# Side-chain swaps in a minibinder for a DUF4219 domain-containing protein

The target is a DUF4219 domain-containing protein from Podarcis lilfordi, or possibly one domain of it.

Target sequence: MVDWVPEAEKALVFPQLTDENYSLWSFRVEALLTSREVWTYVTDDPPDPVTNAWSKGDAKARVIINLAVSDQQVVYIRNKKTAKEMWDSLAAMHVRKESASALTFFKQLYQTKLQPGGDLAAHLRRLEAIRGKLIRRDMEIPDIQYVFIILCSLNEDFDGIASQISAVPPAQLTV

Starting binder: SEERADEAHRRFNEAISRYKETLKKPDSPEGLAERERAWREFAEAAIDLAPAIREFLKEIRAQ

Co-folded model of the target and the binder:
Amino acid sequence: MVDWVPEAEKALVFPQLTDENYSLWSFRVEALLTSREVWTYVTDDPPDPVTNAWSKGDAKARVIINLAVSDQQVVYIRNKKTAKEMWDSLAAMHVRKESASALTFFKQLYQTKLQPGGDLAAHLRRLEAIRGKLIRRDMEIPDIQYVFIILCSLNEDFDGIASQISAVPPAQLTV
Amino acid sequence: SEERADEAHRRFNEAISRYKETLKKPDSPEGLAERERAWREFAEAAIDLAPAIREFLKEIRAQ
């Protein structure tokens, strides 16, 4: 039984691609492809006709991308013939999924309420976990909006009273 | 900071409850004065609650 991991896979010290980490994953894999001098095979169209040198560089890029994805992601690259096609397929699929996931997490953030008698610290940790998912997708909520969301989550009557918040200077709510 | 946030949250809930009760009272001079005091107490509770929450969140994020 041989379970030795190839040198390229040993260079991957970050998680494989999943539905939840595309933005950070793509940044890190671009850096890896750049360090191996094969990023141009992802960004540039193949020559016509293709050369042996190009085919070798493209193959190196394809190996790195293949090893960087989890098994569930293989469906998006299985039938792609070039590193550029593999990369573009992952980008197209994950941009759509990350936008849909972000909307789901925004909805969760607005819908997560502290129950009567509930534990405030646990509630705030739940909201932070949801916010963390948005941050990992480059969708950070401005601090004043997050504070407002938190206040609304802490008391069911707040929305009615909040319509009268114009009598409270904004600096007092943000500072 | 968890204790500070808990206390500020209690004050916030109490202030909202008191304010809601003043809305049920007639618009007499006494009722309007009570409403103004309750509104002020709510504003102060909200002003205190936001930084208490921010302090607790800072601790969570540092872990």

All structures and binding outcomes here are computed predictions, and none has been measured.

## Trp39Arg

Q: Trp39, on the binder's second helix, rests against target Gln164 and Ile165. What happens when it becomes arginine?

A: The variant is more likely to bind, by the model, and becomes the baseline, the design that later swaps build on. Arg39 keeps the Ile165 contact, and binder Phe12 picks up target Asn155. A flexible, charged side chain may suit this spot better than a bulky ring, though the contacts do not explain the gain.

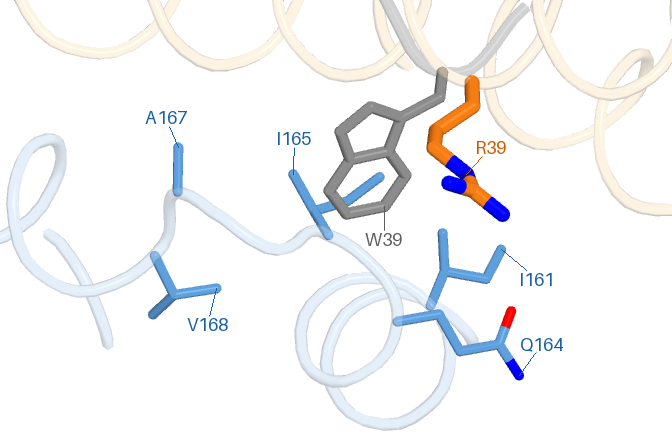
Trp39Arg near target Gln164 and Ile165, with the old side chain gray, the new one orange and target residues blue. In every panel, a dashed line is a polar contact in that particular model; a bond that most other predictions lack is treated as absent in the text.

## Phe42Trp

Q: One turn along, binder Phe42 lies against target Phe158, Ile161 and Ile165. How does a larger ring fare?

A: It brings a predicted loss, so Phe42 stays. Trp42 trades Ile165 for target Asp157 and Gly160, while binder Ile16 and Tyr19 both lose Ile161. In this setting, the extra bulk may disturb its neighbors' packing.

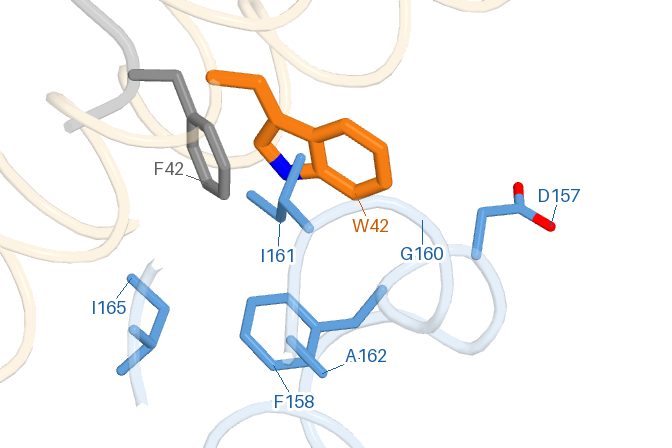
Phe42Trp among target Asp157, Phe158, Gly160, Ile161 and Ile165.

## Arg39Gly + Arg61Tyr

Q: Binder Arg39 touches target Ile165. Arg61, at the end of the same helix, forms a salt bridge with target Glu128 but sits near the like-charged target Arg131. What do glycine and tyrosine do there?

A: By the model, the pair is less likely to bind, and it is dropped. Gly39 hardly reaches the target, and Tyr61 replaces the salt bridge with a hydrogen bond to Glu128. Glycine also tends to loosen helices, so either swap could be responsible.

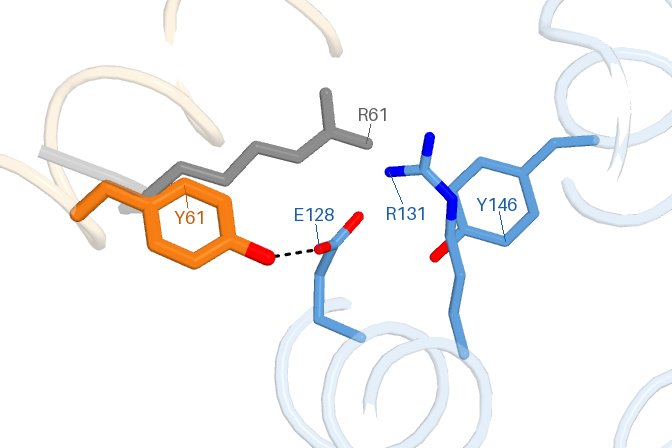
Arg61Tyr beside target Glu128, Arg131 and Tyr146.

## Asn13Met

Q: Asn13, on the binder's first helix, hydrogen-bonds to target Asn155. What follows if methionine takes its place?

A: A predicted loss follows, and Asn13 is kept. Met13 touches Asn155 without the hydrogen bond, and binder Phe12 loses its contact with that residue. The target's amide probably favors a polar partner here.

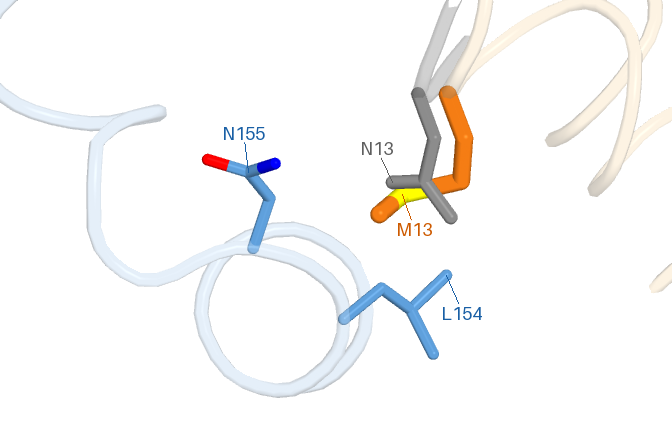
Asn13Met next to target Leu154 and Asn155.

## Ile16Arg + Phe42Arg

Q: Binder Ile16, on the first helix, contacts target Asn155 and Ile161, while binder Phe42 covers target Phe158, Ile161 and Ile165. What if both become arginine?

A: The predicted loss is large, and the baseline stands. Arg16 hydrogen-bonds to Asn155, but Arg42 only grazes target Gly160 and Gln164. Neither covers the nonpolar patch, which likely resists buried charge, although the two effects cannot be separated.

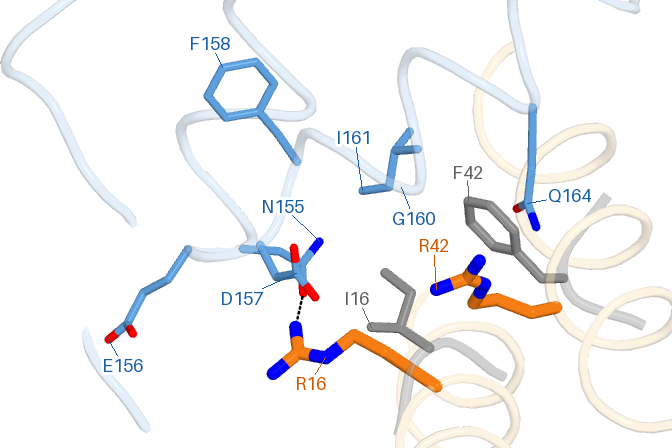
Ile16Arg + Phe42Arg around target Asn155, Phe158, Gly160, Ile161 and Gln164.

## Ala50Leu

Q: Ala50, midway along the binder's second helix, makes only faint contact with target Val147 and Val175. How does leucine compare?

A: Leucine gives a predicted gain and joins the baseline. It nestles against target Val147, Leu151 and Leu173, probably filling a hydrophobic hollow that alanine's methyl group leaves open. Binder Tyr19, Arg39 and Phe42 also gain contacts with target Gln164.

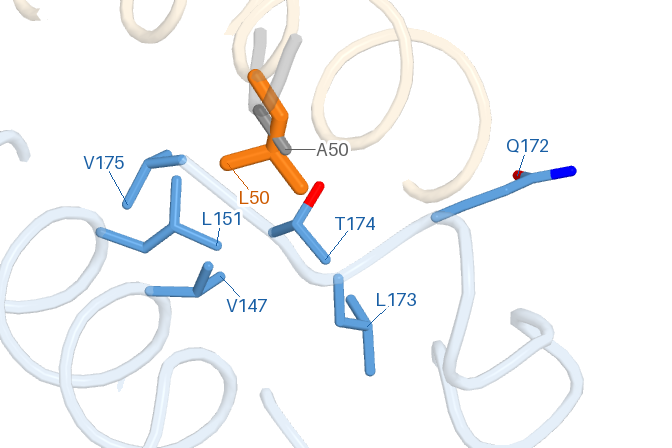
Ala50Leu among target Val147, Leu151, Leu173 and Val175.

## Arg61Glu + Gln63His

Q: Binder Arg61 pairs with target Glu128, lies near target Arg131 and now hydrogen-bonds to the backbone of target Val175. Gln63, at the binder's tip, has no lasting contact. What comes of glutamate at 61 and histidine at 63?

A: The model finds this variant less likely to bind, and neither swap is kept. Neither new residue holds on to the target. Losing the arginine's salt bridge and hydrogen bond is a plausible cause, though His63 is not tested separately.

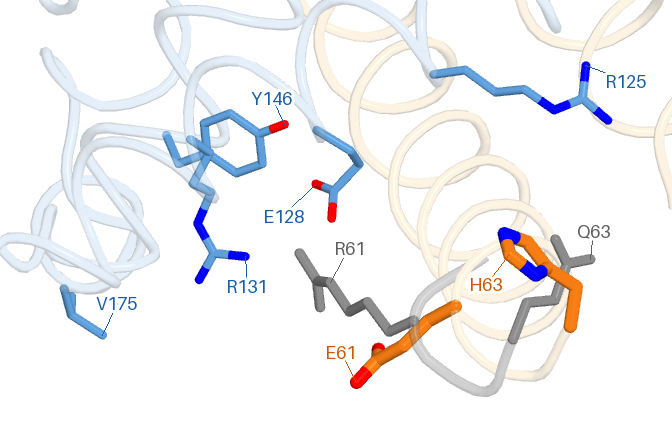
Arg61Glu + Gln63His with target Glu128, Arg131 and Val175.

## Ala46Thr + Pro51Leu

Q: On the binder's second helix, Ala46 just brushes target Ile165, and Pro51 has no stable target contact. What do threonine and leucine change?

A: Together they make binding more likely, by the model, and both enter the baseline. Thr46 reaches target Leu151, while Leu51 stays out of the interface. The benefit may come from added packing, from removing a proline that interrupts the helix's backbone hydrogen bonds, or from both.

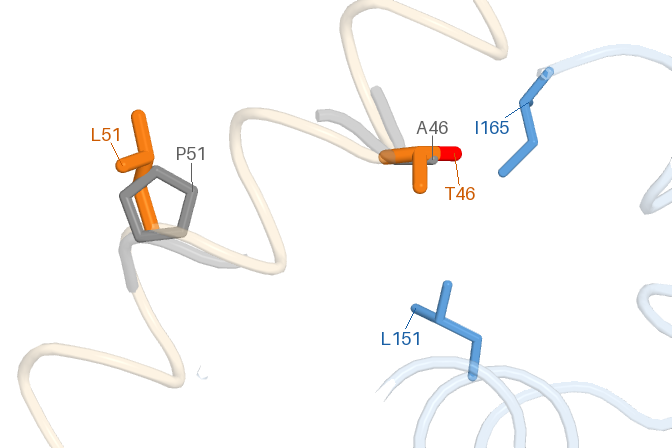
Ala46Thr + Pro51Leu with target Leu151 and Ile165.

## Asp6Glu

Q: Asp6, early in the binder's first helix, skims target Leu120. Does lengthening it to glutamate matter?

A: Predicted binding is about the same, so Asp6 remains. Glu6 settles against Leu120 as binder His9 loses that contact, which may amount to an even trade.

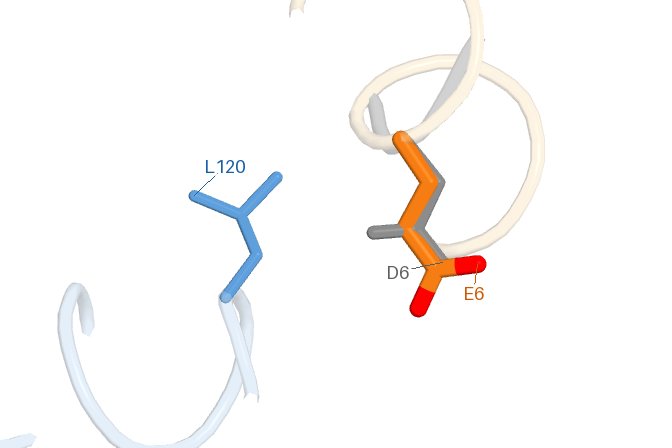
Asp6Glu beside target Leu120.

## Phe56Leu

Q: Phe56, late in the binder's second helix, sits on target Ala121, Leu124 and Arg125. What does leucine do in its place?

A: The model sees little difference, and the baseline keeps Phe56. Leu56 holds Ala121 and Leu124 but not Arg125, and binder Ile60 now meets Leu124 too. An aromatic ring appears optional here.

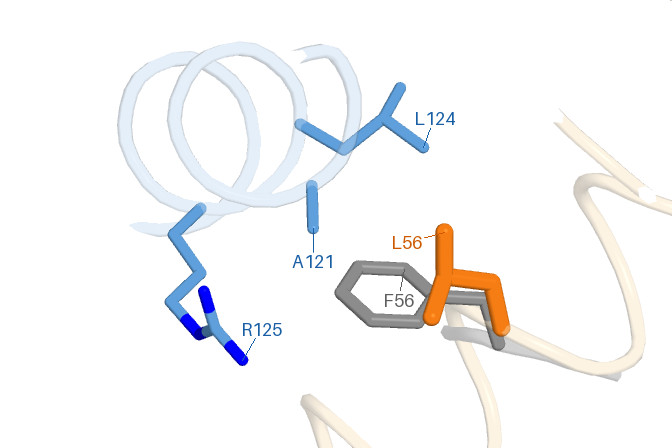
Phe56Leu against target Ala121, Leu124 and Arg125.

## Ile16Tyr

Q: Binder Ile16 now touches target Asn155, Phe158 and Ile161. How does tyrosine fare there?

A: The result is a predicted loss, and Ile16 stays. Tyr16 hydrogen-bonds to target Asp157 but leaves Phe158 and Ile161. Binder Phe12 also loses Phe158, and binder His9 loses its bond to the backbone of target Leu154. With this swap alone, the new polar contact apparently does not repay those losses.

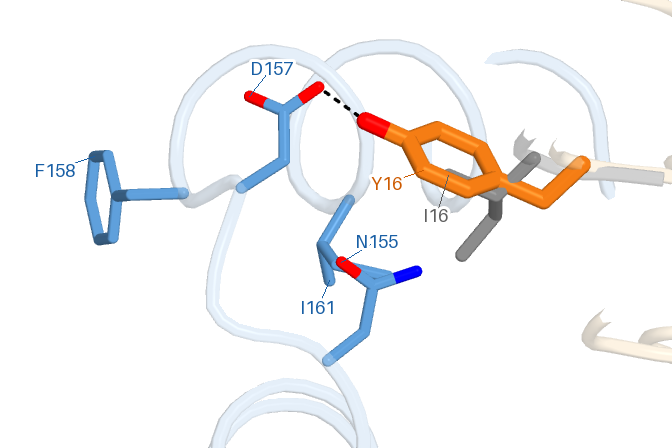
Ile16Tyr near target Asn155, Asp157, Phe158 and Ile161.

## Phe42Trp + Ala43Asn

Q: Binder Phe42 contacts target Phe158, Ile161, Gln164 and Ile165, while its neighbor Ala43 scarcely reaches target Ile165 and Val168. What happens with tryptophan and asparagine?

A: This variant is less likely to bind, by the model, and is set aside. Asn43 meets Val168, but Trp42 again gives up Ile165. That echoes the single Phe42Trp swap, though asparagine may contribute too.

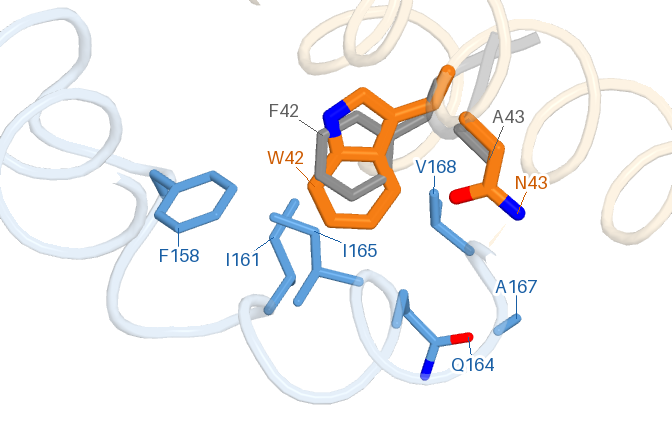
Phe42Trp + Ala43Asn with target Phe158, Ile161, Gln164, Ile165 and Val168.

## Arg54Leu

Q: Arg54, on the binder's second helix, hydrogen-bonds to the side chain and backbone of target Thr174 and leans on target Val175. What is the effect of leucine?

A: It produces a predicted loss, so Arg54 is retained. Leu54 only brushes target Val147. Arginine's reach and hydrogen-bond donors probably help hold the target's terminal loop, and leucine's side chain offers neither.

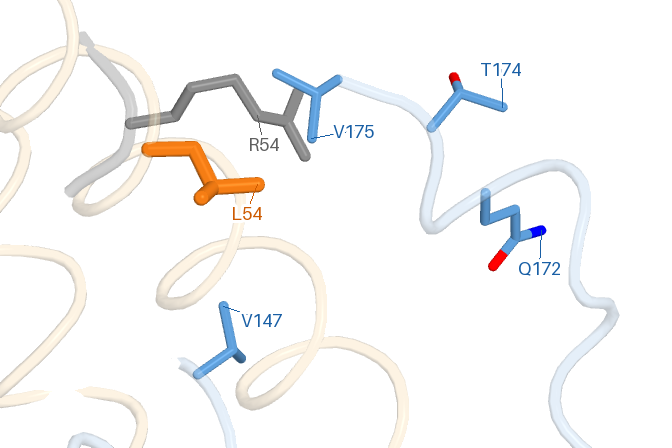
Arg54Leu near target Val147, Thr174 and Val175.

## Ile16Tyr + Phe42Trp

Q: Binder Ile16 and Phe42 both touch target Phe158 and Ile161, from different helices. What if tyrosine and tryptophan arrive together?

A: Predicted binding is roughly unchanged, and the baseline stays. Tyr16 again bonds to target Asp157, while the Trp42 backbone and binder Thr46 form hydrogen bonds to target Gln164. These may offset the lost Phe158 packing. Each swap alone is a predicted loss against its own baseline, so effects at a shared patch need not add up.

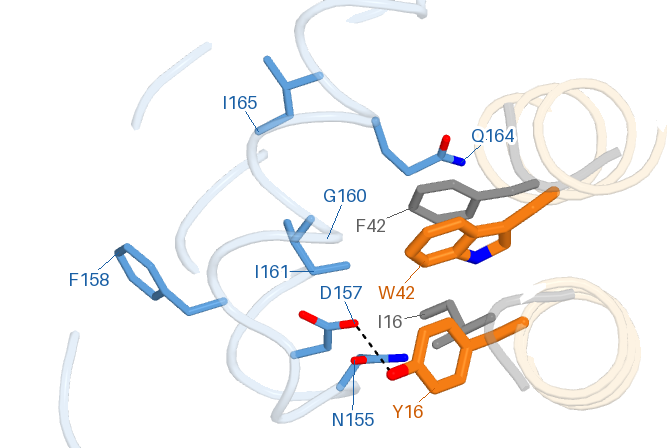
Ile16Tyr + Phe42Trp around target Asp157, Phe158, Ile161 and Gln164.

## His9Phe

Q: His9, on the binder's first helix, touches target Leu120 and Leu154 and hydrogen-bonds to the Leu154 backbone. How does phenylalanine compare?

A: It is about as likely to bind, by the model, and is not adopted. Phe9 cannot make that bond, but it keeps both leucines and adds target Leu114. Broader nonpolar contact may make up the difference.

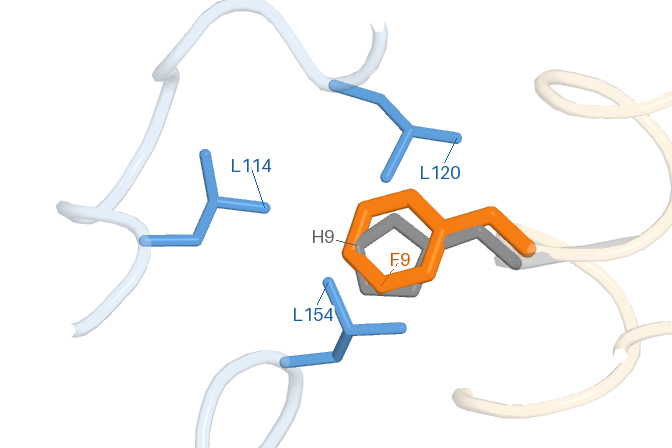
His9Phe among target Leu114, Leu120 and Leu154.

## Phe56Val

Q: Binder Phe56 spans target Ala121, Leu124 and Arg125. What happens when it becomes the much smaller valine?

A: No clear predicted gain or loss results, and Phe56 stays. Val56 touches only Leu124, where binder Ile60 joins it. Keeping that leucine covered may be enough.

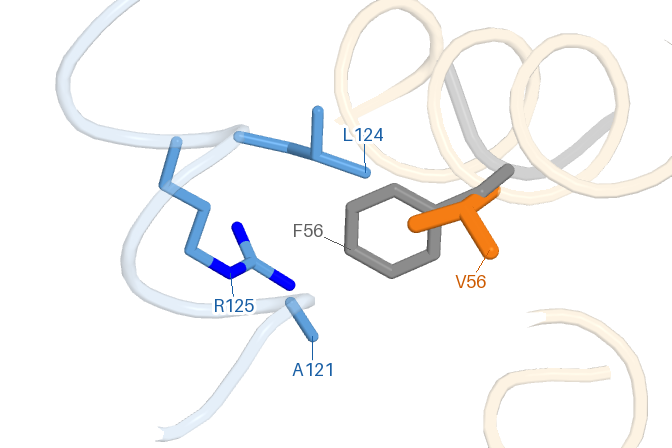
Phe56Val beside target Ala121, Leu124 and Arg125.

## Phe56Asn

Q: What if asparagine replaces binder Phe56 over the same target residues, Ala121, Leu124 and Arg125?

A: The variant is far less likely to bind, by the model, and is discarded. It cannot be placed reliably on the target, so its contacts are unknown. Since leucine and valine are tolerated, polarity is a likelier cause than size, perhaps along with asparagine's poor fit in helices.

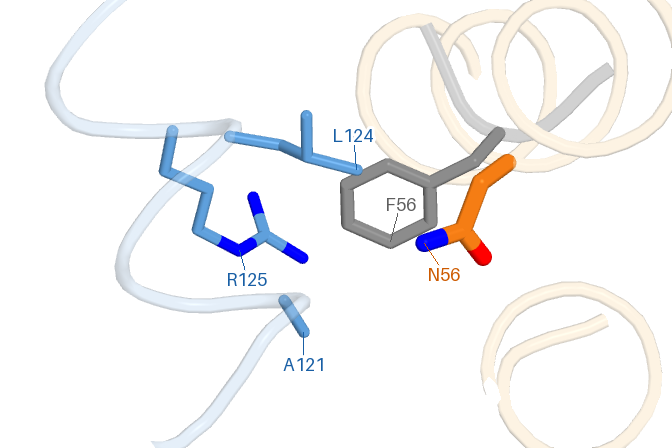
Phe56Asn, overlaid on the baseline's pose, with target Ala121, Leu124 and Arg125.

## Leu50Glu + Leu57Lys

Q: Binder Leu50 sits among target Val147, Leu151 and Leu173. Two turns along, Leu57 touches target Glu128 and Val175. What do glutamate and lysine bring?

A: They bring a large predicted loss, and both leucines stay. Lys57 forms a salt bridge with Glu128 but lies near the positive target Arg131, while Glu50 keeps only Val147. Putting a charge in the hydrophobic hollow is probably costly, though neither swap is tested alone.

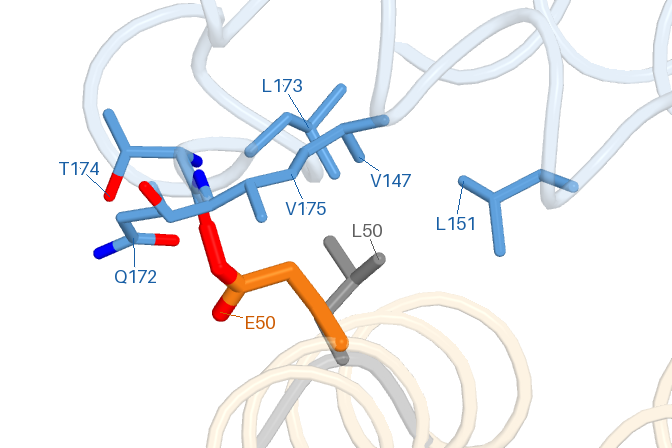
Leu50Glu with target Val147, Leu151 and Leu173.

## Glu2Gln

Q: Glu2, at the start of the binder's first helix, touches target Ala121 near the acidic target Asp119. Does neutral glutamine change anything?

A: The prediction stays about level, and Glu2 remains. Gln2 makes the same Ala121 contact, suggesting that this charge matters little.

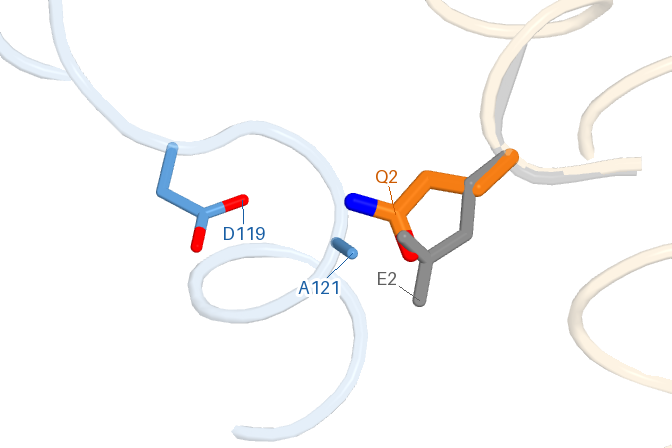
Glu2Gln near target Asp119 and Ala121.

## The final design

The best design carries Trp39Arg + Ala46Thr + Ala50Leu + Pro51Leu. By the model, it is far more likely to bind than the starting binder, and its interface is predicted with confidence.

Final binder: SEERADEAHRRFNEAISRYKETLKKPDSPEGLAERERARREFAEATIDLLLAIREFLKEIRAQ

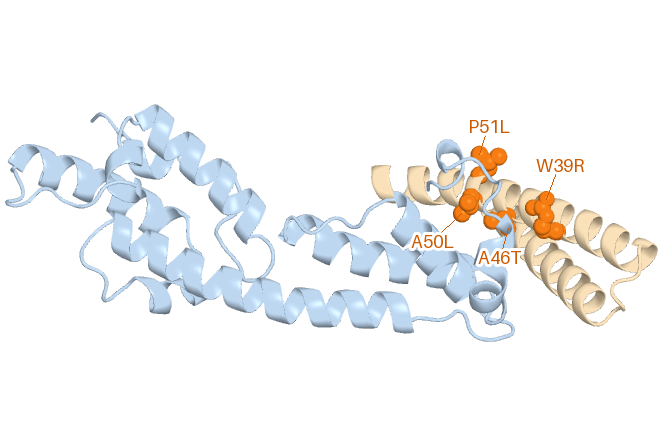
The final complex, with the target pale blue, the binder pale orange and the side chains that differ from the start as orange spheres.

## What this target wants from a binder

The predictions favor nonpolar side chains over the target's hydrophobic patches. Binder Leu50 fits among target Val147, Leu151 and Leu173, and binder Ile16 and Phe42 cover target Phe158 and Ile161. At binder position 56, over target Leu124, phenylalanine, leucine and valine serve about equally well.

Around these patches, they favor polar partners: binder Asn13 for target Asn155, binder Arg54 for target Thr174 and probably binder Arg61 for target Glu128. Arginine is preferred to tryptophan at binder position 39, near target Gln164, and binder Thr46 and Leu51 are favored as a pair. Binder positions 2, 6 and 9 tolerate the swaps tried.

The predictions argue against removing those polar partners, and against tyrosine at binder position 16 or tryptophan at 42, which only break even when combined. Above all, they disfavor charged or polar side chains on the hydrophobic patches: arginines at binder positions 16 and 42 together, glutamate at 50 with lysine at 57, and asparagine at 56.